Student: How does this 65-residue minibinder sit on its target, an HTH marR-type domain-containing protein?

Target: MADPNIGLLLYIPYRELENRVFAALAEAGFDDITTAQARIFQRVGPHGSRLTELAEAAQVTKQTAGFLVDQLERAGYVERTPDPTDARARLVRIAQRGLTAMPIAGAVIADVEAEWTAHLGQRRMAALRDALARLREVTDSYL

Starting design: SKRKEMRKAFKEYFKTSEYKKLFSEYMKVVKKPRKKGRPVELSDLSPSLLSFVYPMYPYWHLLFF

In silico complex, binder last:
Amino acid sequence: MADPNIGLLLYIPYRELENRVFAALAEAGFDDITTAQARIFQRVGPHGSRLTELAEAAQVTKQTAGFLVDQLERAGYVERTPDPTDARARLVRIAQRGLTAMPIAGAVIADVEAEWTAHLGQRRMAALRDALARLREVTDSYL
Amino acid sequence: SKRKEMRKAFKEYFKTSEYKKLFSEYMKVVKKPRKKGRPVELSDLSPSLLSFVYPMYPYWHLLFF
Repeated sequence: MADPNIGLLLYIPYRELENRVFAALAEAGFDDITTAQARIFQRVGPHGSRLTELAEAAQVTKQTAGFLVDQLERAGYVERTPDPTDARARLVRIAQRGLTAMPIAGAVIADVEAEWTAHLGQRRMAALRDALARLREVTDSYL
Repeated sequence: SKRKEMRKAFKEYFKTSEYKKLFSEYMKVVKKPRKKGRPVELSDLSPSLLSFVYPMYPYWHLLFF
């Protein structure tokens, strides 16, 4: 494969990052979370997210998001709490098991970013991050 | 932006000996054998490690989102 398209160029480093995070989590005993569940988990906002917001952010149906959140909740990664701005709504928030997993995932992400920075140089890595953040403005419907 | 500045400050914190010590201590607790291989829980953490995990939650969240 000589020249991957832009989709593959984005996917390959993301897959490597994701694989390294999952390997570290599994080694630490967090082996009860799937990639589909983690992709929902990583979209949960700092003050919680409504299920419809998670479905849109993760680009899955509300039914699929509900199923994944139920699994995450049973495992202790998230919890549903009342939305303080609307008593009829529920927020999905990070729970205790999620709190204990996050430093492990965060350390791996930091290590990977340091490795990529060493390979690319600080200027290119900063430009890459900025370009991706700007692309998010037109690709992340949840924004 | 505030998020960008916080990420930069947090990235610099990851390089400190203080962080490396706390993370190393955290991983020692994480790696302790437990029945049925259950992962570490907040109840397993000393007060110093709770202070590491809990206040860092918003900063961890910024790294992911």

Tutor: The binder's third helix lies along the target helix running through Leu99, Met102, Pro103 and Ile109. Its first two helices add Phe14, Phe23 and Tyr26 against that same helix, and a loop covers target Phe30, Gln96 and Thr100. All structures and binding effects here are computed estimates that only experiments could confirm.

Student: Does Pro55→Ile in the binder cost us anything in binding?

Tutor: No, it brings a large predicted gain and becomes the running best. Neither residue keeps contact with the target, but proline strains helices, so replacing it may let the third helix settle better. Binder Met27 now meets target Ile104, Met56 meets target Pro103, and Leu42 makes a backbone hydrogen bond to target Gln96, while binder Val30 and Pro39 give up some packing.

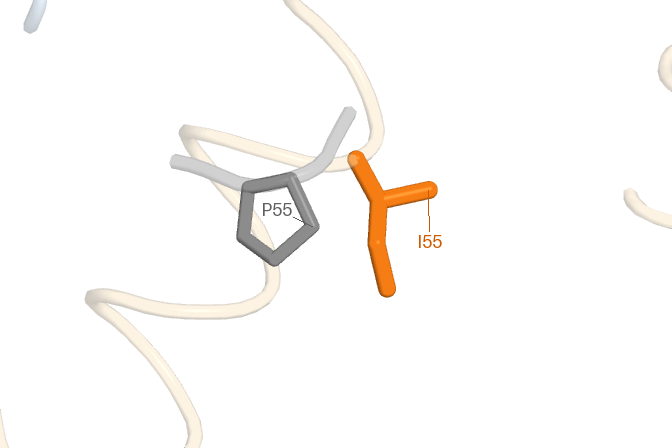
Pro55→Ile, with the old side chain gray and the new one orange; target residues, blue in close-ups, are too distant to appear here. Here and below, any dashes link polar atoms that lie close in one sampled model; the text counts only contacts that most of the models share.

Student: Relative to the running best, would Lys31→Asn raise or lower binding?

Tutor: Lower it, the predictions say. Lys31 rests against target Glu27 and Ala28, forming a salt bridge with the glutamate. Shorter, neutral asparagine only grazes them, so the lost charge pairing is a plausible cause.

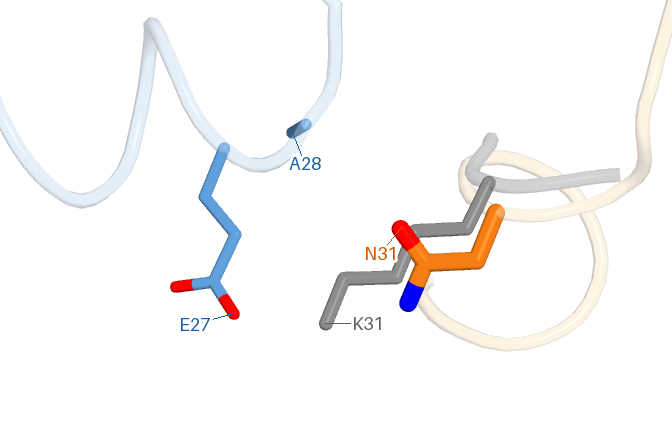
Lys31→Asn beside target Glu27 and Ala28.

Student: Would Glu41→Gln with Tyr59→Met be a gain or a loss?

Tutor: A large predicted loss. Position 41 stays against target Gln96, but methionine abandons the tyrosine's place over target Gly106 and Ala110. Such small residues leave a shallow surface suited to a flat ring, making position 59 the likelier culprit.

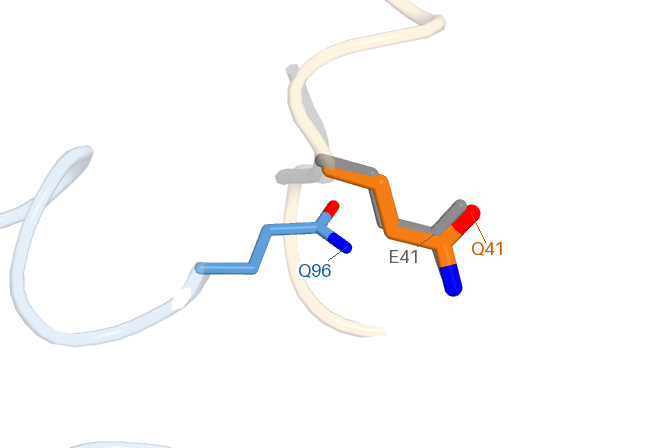
Glu41→Gln beside target Gln96.

Student: Do Tyr26→Gln, Glu41→Tyr, Trp60→Met and His61→Phe cost us anything?

Tutor: Yes, predicted binding falls sharply, and the mutant cannot be placed reliably. In the running best, Tyr26 hydrogen-bonds to the backbone of target Thr100, Trp60 nestles among target Phe41, Gln42, Met102 and Ala105, and His61 meets target Gly45 and Pro46. Losing the large rings may matter, but the effects cannot be separated.

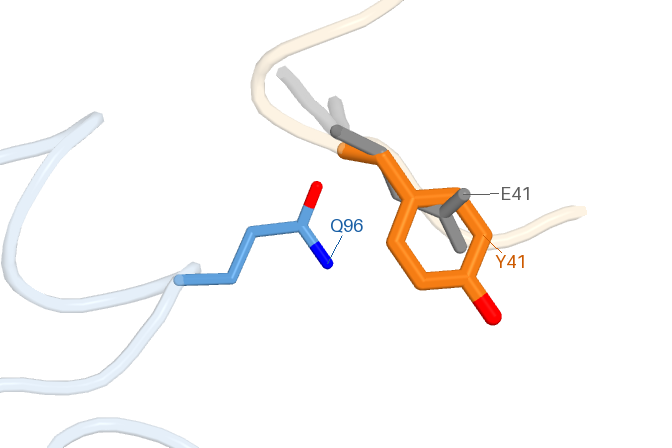
Glu41→Tyr near target Gln96, overlaid on the earlier pose.

Student: Would Arg3→Lys, Lys11→Leu, Met56→Gln and Phe65→Arg raise or lower binding?

Tutor: They are expected to lower it. Positions 3 and 11 hardly engage the target. Gln56 keeps methionine's contact with target Pro103, though with a polar group. Arg65 trades packing along target Arg43 to Gly45 for a backbone hydrogen bond to target Arg136. Binder Tyr59 also slips off its patch, which may contribute.

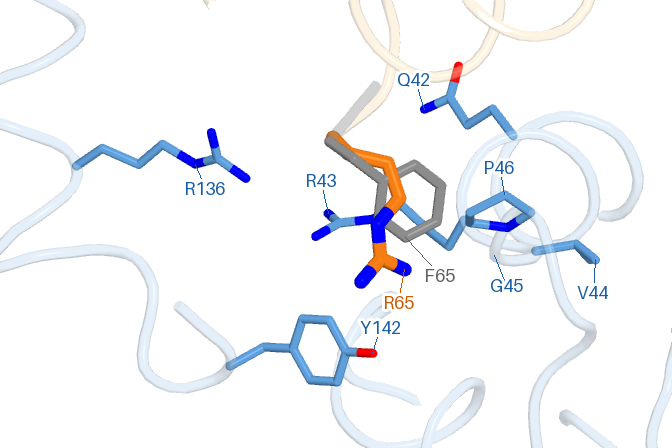
Phe65→Arg with target Gln42 to Pro46, Arg136 and Tyr142.

Student: Is Tyr26→Arg with Lys31→Ile a gain or a loss?

Tutor: A large computed loss, with no dependable bound arrangement. The mutant removes both the ring lying on target Pro103 and Ile104 and the charge paired with target Glu27. Either could matter.

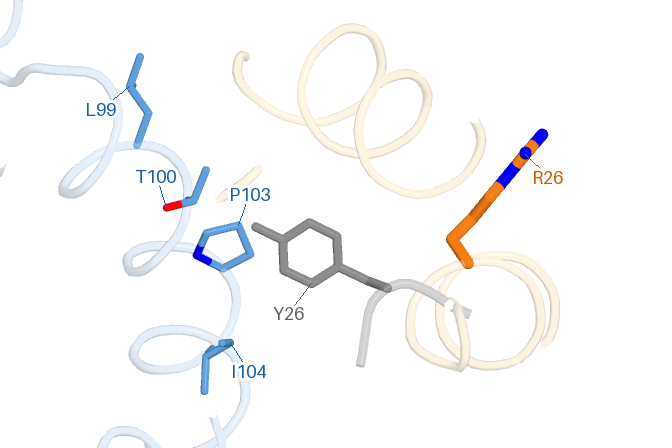
Tyr26→Arg overlaid on the earlier pose, near target Leu99, Thr100, Pro103 and Ile104.

Student: Does Arg7→Lys with Tyr59→Ser cost us binding?

Tutor: Yes, a great deal, as modelled. Lysine keeps a positive charge near target Arg129 while losing arginine's packing there. Serine no longer covers target Gly106 and Ala110, and binder Val53, Leu63 and Phe64 each lose some packing. That again suggests Tyr59 helps seat the third helix.

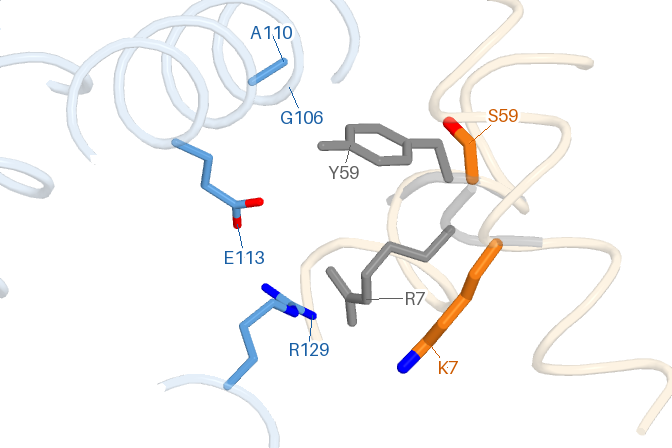
Arg7→Lys and Tyr59→Ser with target Gly106, Ala110, Glu113 and Arg129.

Student: Would Phe23→Tyr, Leu42→His, Met56→Pro and Tyr59→Phe raise or lower binding?

Tutor: Lower it steeply, by prediction, leaving the placement uncertain. All the original residues touch the target's main helix, including Phe23 on target Ala107 and Leu42 on target Gln96 and Thr100. Proline could also distort the binder's third helix, but no single cause is established.

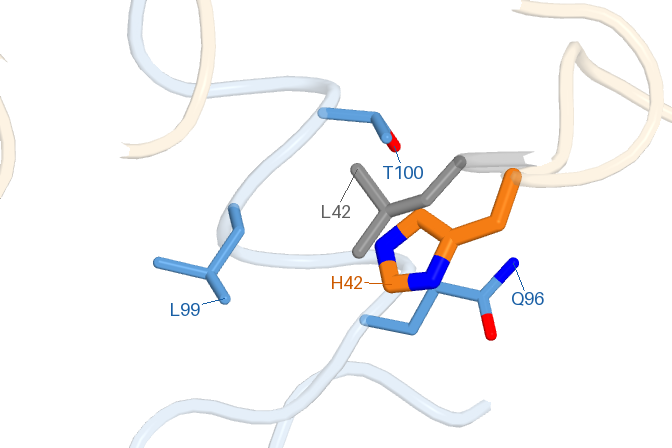
Leu42→His near target Gln96, Leu99 and Thr100.

Student: Would Phe23→Ile, Val30→Glu, Met56→Phe and Tyr57→Leu be a gain or a loss?

Tutor: A heavy predicted loss, without a trustworthy structure to explain it. Glutamate brings charge to where valine meets the nonpolar target Ala28 and Phe30. Leucine cannot make Tyr57's hydrogen bond to the backbone of target Pro46, and the other substitutions reshape side chains facing target Ala107 and Pro103.

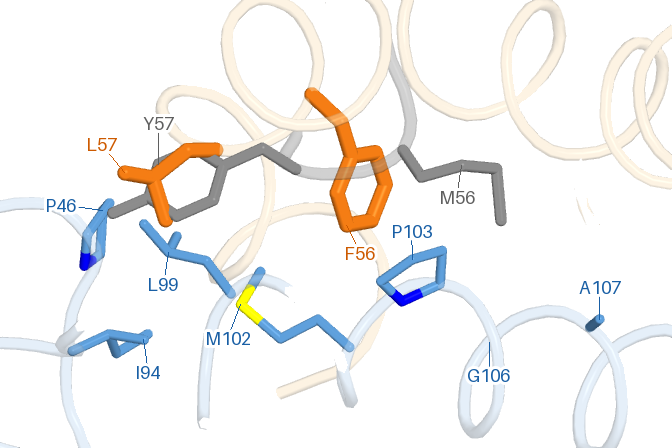
Tyr57→Leu and Met56→Phe with target residues including Pro46, Leu99, Met102 and Pro103.

Student: Does Tyr57→Ala with Leu63→Ile cost us anything?

Tutor: No cost; predicted binding roughly holds, and the running best stays. Alanine loses the hydrogen bond to target Pro46 and the packing on target Leu99, merely brushing target Met102. Ile63 takes over leucine's contact with target Ile109. Tyr57 therefore seems less important than its contacts suggest.

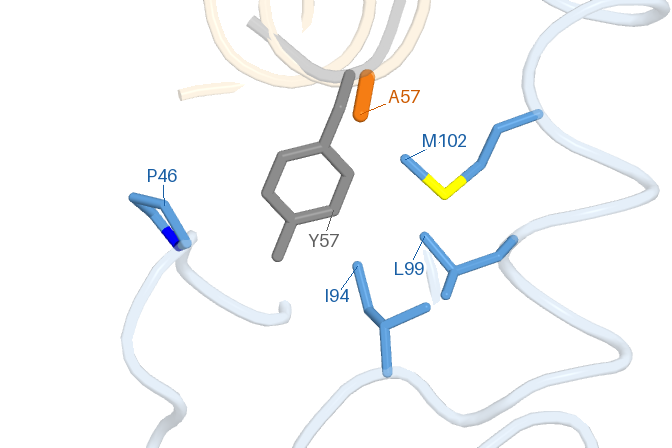
Tyr57→Ala with target Pro46, Ile94, Leu99 and Met102.

Student: Would Ser43→Leu raise or lower binding?

Tutor: Lower it, in the computed comparison. Serine just skims target Gln96 and leucine makes no lasting contact, so the interface explains little. Perhaps a small polar residue suits this binder loop better.

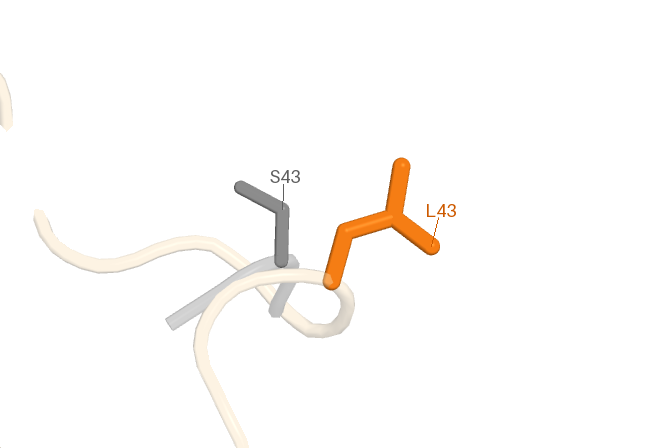
Ser43→Leu, with no target residue near enough to draw.

Student: Are Val30→Leu, Glu41→Arg, Phe52→Ile and Tyr57→Arg a gain or a loss?

Tutor: A large predicted loss, and how the mutant sits is unclear. Arg57 would bring charge toward the nonpolar target Leu99 and Met102. Phe52 scarcely reaches target Pro103 but might support the binder's own fold. Both explanations are conjecture.

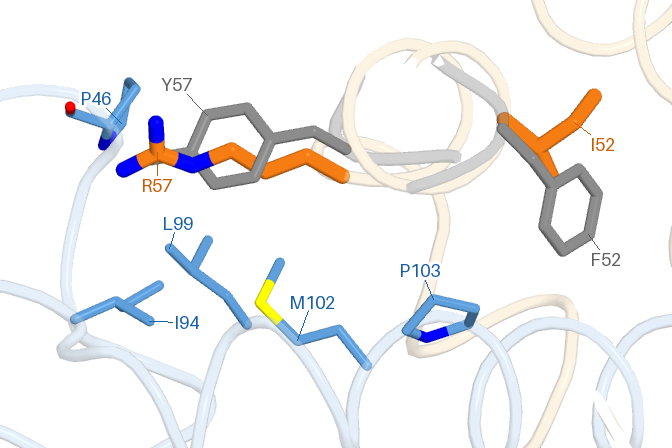
Tyr57→Arg and Phe52→Ile overlaid on the earlier pose, near target Leu99, Met102 and Pro103.

Student: Does Pro58→Asp with Phe65→Gln cost us binding?

Tutor: No, it gains predicted binding, and both substitutions join the running best. Position 58 has no lasting target contact either way. Gln65 touches the target only lightly where phenylalanine lay along target Arg43 to Gly45, and binder Phe64 loses its backbone hydrogen bond to target Arg43. The contacts don't explain the gain; removing another helical proline might.

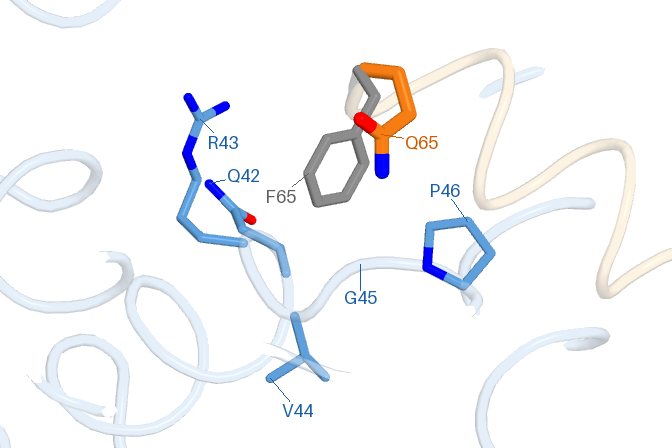
Phe65→Gln beside target Gln42 to Pro46.

Student: Relative to that running best, would Glu41→Phe raise or lower binding?

Tutor: Neither; it is expected to stay about level, so the substitution is not kept. Both side chains lean on target Gln96, suggesting this contact needs no negative charge.

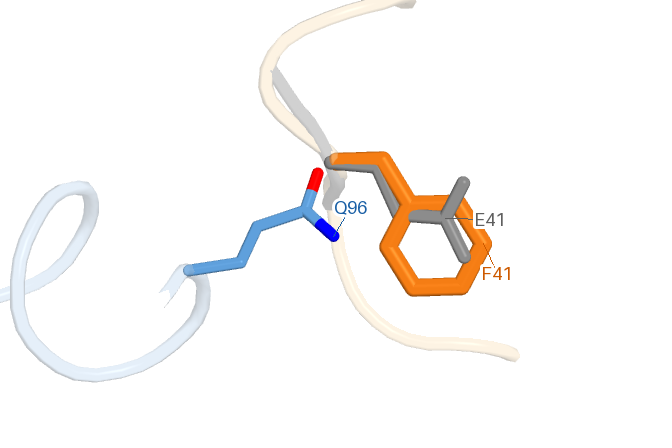
Glu41→Phe beside target Gln96.

Student: Would Pro33→Ala, Glu41→Leu, Tyr57→Ala and Leu63→Ile be a gain or a loss?

Tutor: A predicted gain, and all four are carried forward. Leu41 and Ile63 preserve contacts with target Gln96 and Ile109, while Ala57 sheds most of tyrosine's. Position 33 stays off the target, but its neighbor Arg34 now hydrogen-bonds to the backbone of target Glu27 and meets target Gly29, as binder Lys31 loses its salt bridge. Since the 57 and 63 pair was neutral earlier, Ala33 or Leu41 may be responsible.

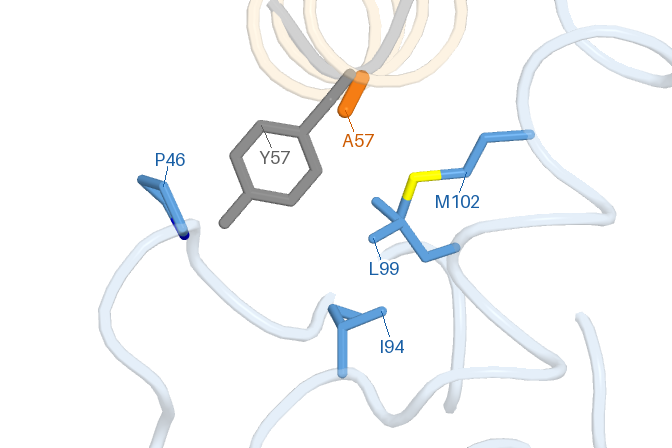
Tyr57→Ala near target Pro46, Ile94, Leu99 and Met102.

Student: Do Phe14→Ile, Tyr19→Phe, Phe52→Asp and Tyr54→Ser cost us anything?

Tutor: Yes, much of the modelled binding. Ile14 hardly reaches target Ala110, Ser54 lets go of target Leu99, and positions 19 and 52 lose their faint contacts. Binder Leu41 and Leu42 also loosen their hold on target Gln96. Removing so much aromatic bulk may weaken both fold and interface.

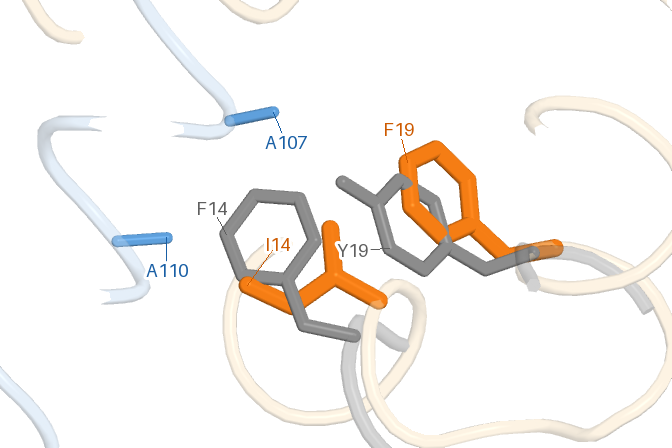
Phe14→Ile and Tyr19→Phe near target Ala107 and Ala110.

Student: Would Ala57→Tyr with Tyr59→Phe raise or lower binding?

Tutor: Lower it greatly, the predictions say. Tyr57 recovers its hydrogen bond to target Pro46 and its nonpolar packing, yet Phe59 fails to stay on target Gly106 and Ala110. Earlier running bests tolerate Tyr57, so suspicion falls on the missing hydroxyl at 59. A ring alone seems insufficient, although no hydrogen bond to the target explains why.

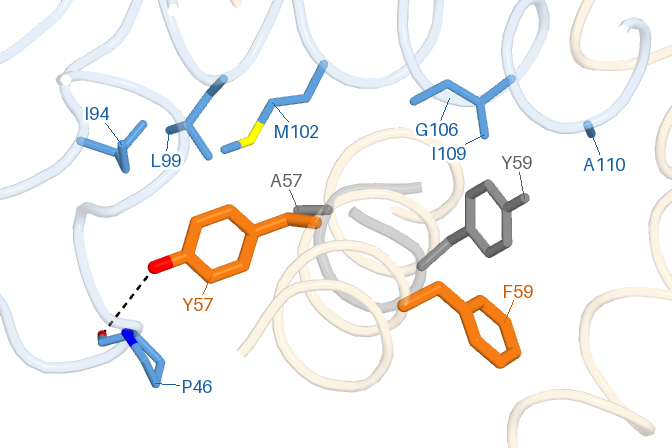
Ala57→Tyr and Tyr59→Phe with target residues including Pro46, Met102, Gly106 and Ala110.

Student: Would Tyr26→Met, Arg34→Tyr, Ala57→Phe and Phe64→Tyr be a gain or a loss?

Tutor: A predicted loss. Met26 touches target Thr100 but lacks tyrosine's hydrogen bond and its coverage of target Pro103 and Ile104. Tyr34 hydrogen-bonds to target Asp31 instead of Glu27, and Tyr64 lacks the backbone bond to target Arg43 that Phe64 has regained in the running best. Phe57's added packing on target Pro46, Leu99 and Met102 apparently does not compensate.

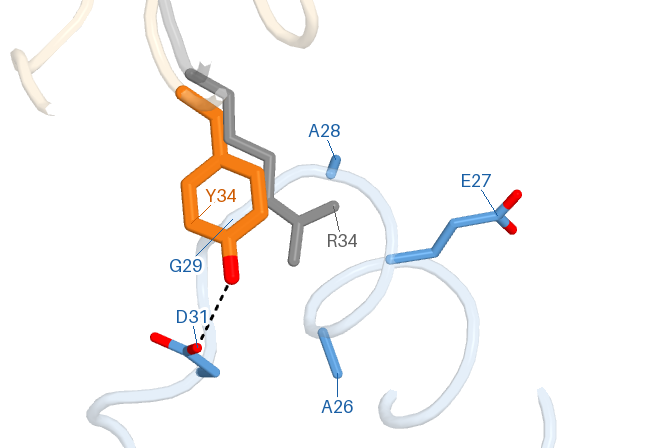
Arg34→Tyr beside target Ala26 to Gly29 and Asp31.

Student: Do Arg7→Tyr, Tyr54→Leu, Met56→Tyr and His61→Ile cost us binding?

Tutor: Yes, the computed loss is large. Tyr7 removes a like charge near target Arg129, Tyr56 adds a hydrogen bond to the backbone of target Ala107, and Ile61 reaches target Ile94. However, Leu54 only grazes target Leu99, while binder Phe14 and Val53 leave target Ala110 and Pro103. The bulkier residue at 56 may displace established packing.

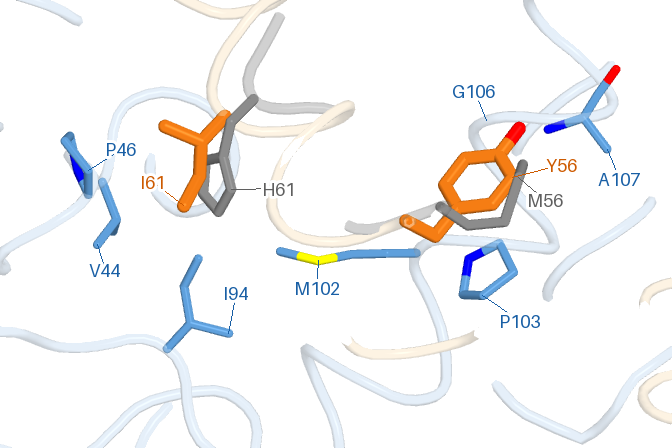
Met56→Tyr and His61→Ile with target residues including Pro46, Ile94, Pro103 and Ala107.

Student: Which design is best overall?

Tutor: The one carrying Pro33→Ala, Glu41→Leu, Pro55→Ile, Tyr57→Ala, Pro58→Asp, Leu63→Ile and Phe65→Gln. It is predicted to bind far better than the start, with a confidently modelled interface.

Final design: SKRKEMRKAFKEYFKTSEYKKLFSEYMKVVKKARKKGRPVLLSDLSPSLLSFVYIMADYWHLIFQ

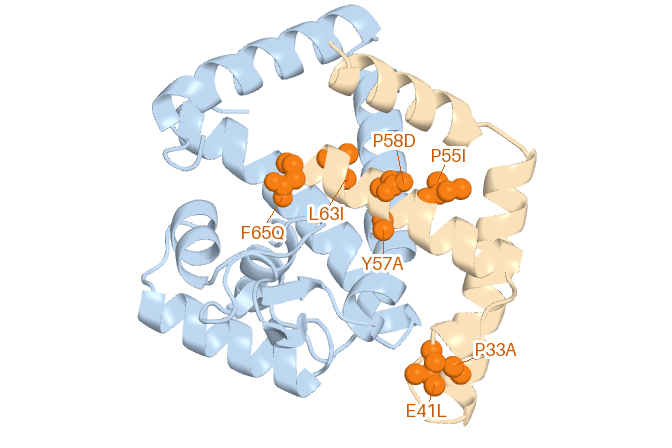
The final complex, with the target pale blue, the binder pale orange and the changed side chains as orange spheres.

Student: So what does this target want from a binder?

Tutor: The predictions favor aromatic and nonpolar coverage of its helix from Gln96 to Ala110. The strongest case is for tyrosine at binder position 59, over target Gly106 and Ala110, although it is never changed alone. They also favor Tyr26 bonding to target Thr100, a large ring like Trp60 beside target Met102, and Phe14 and Phe23 on target Ala110 and Ala107. Nonpolar side chains at binder positions 42, 56, 63 and 64 extend that coverage, while positions 41 and 57 allow some variety.

Avoid prolines in the binder's helices: every predicted improvement removes one, though only Pro55→Ile isolates the effect. Also avoid stripping the main aromatic residues, putting charge against nonpolar patches, enlarging binder Ser43, or dropping the interaction with target Glu27 without a replacement.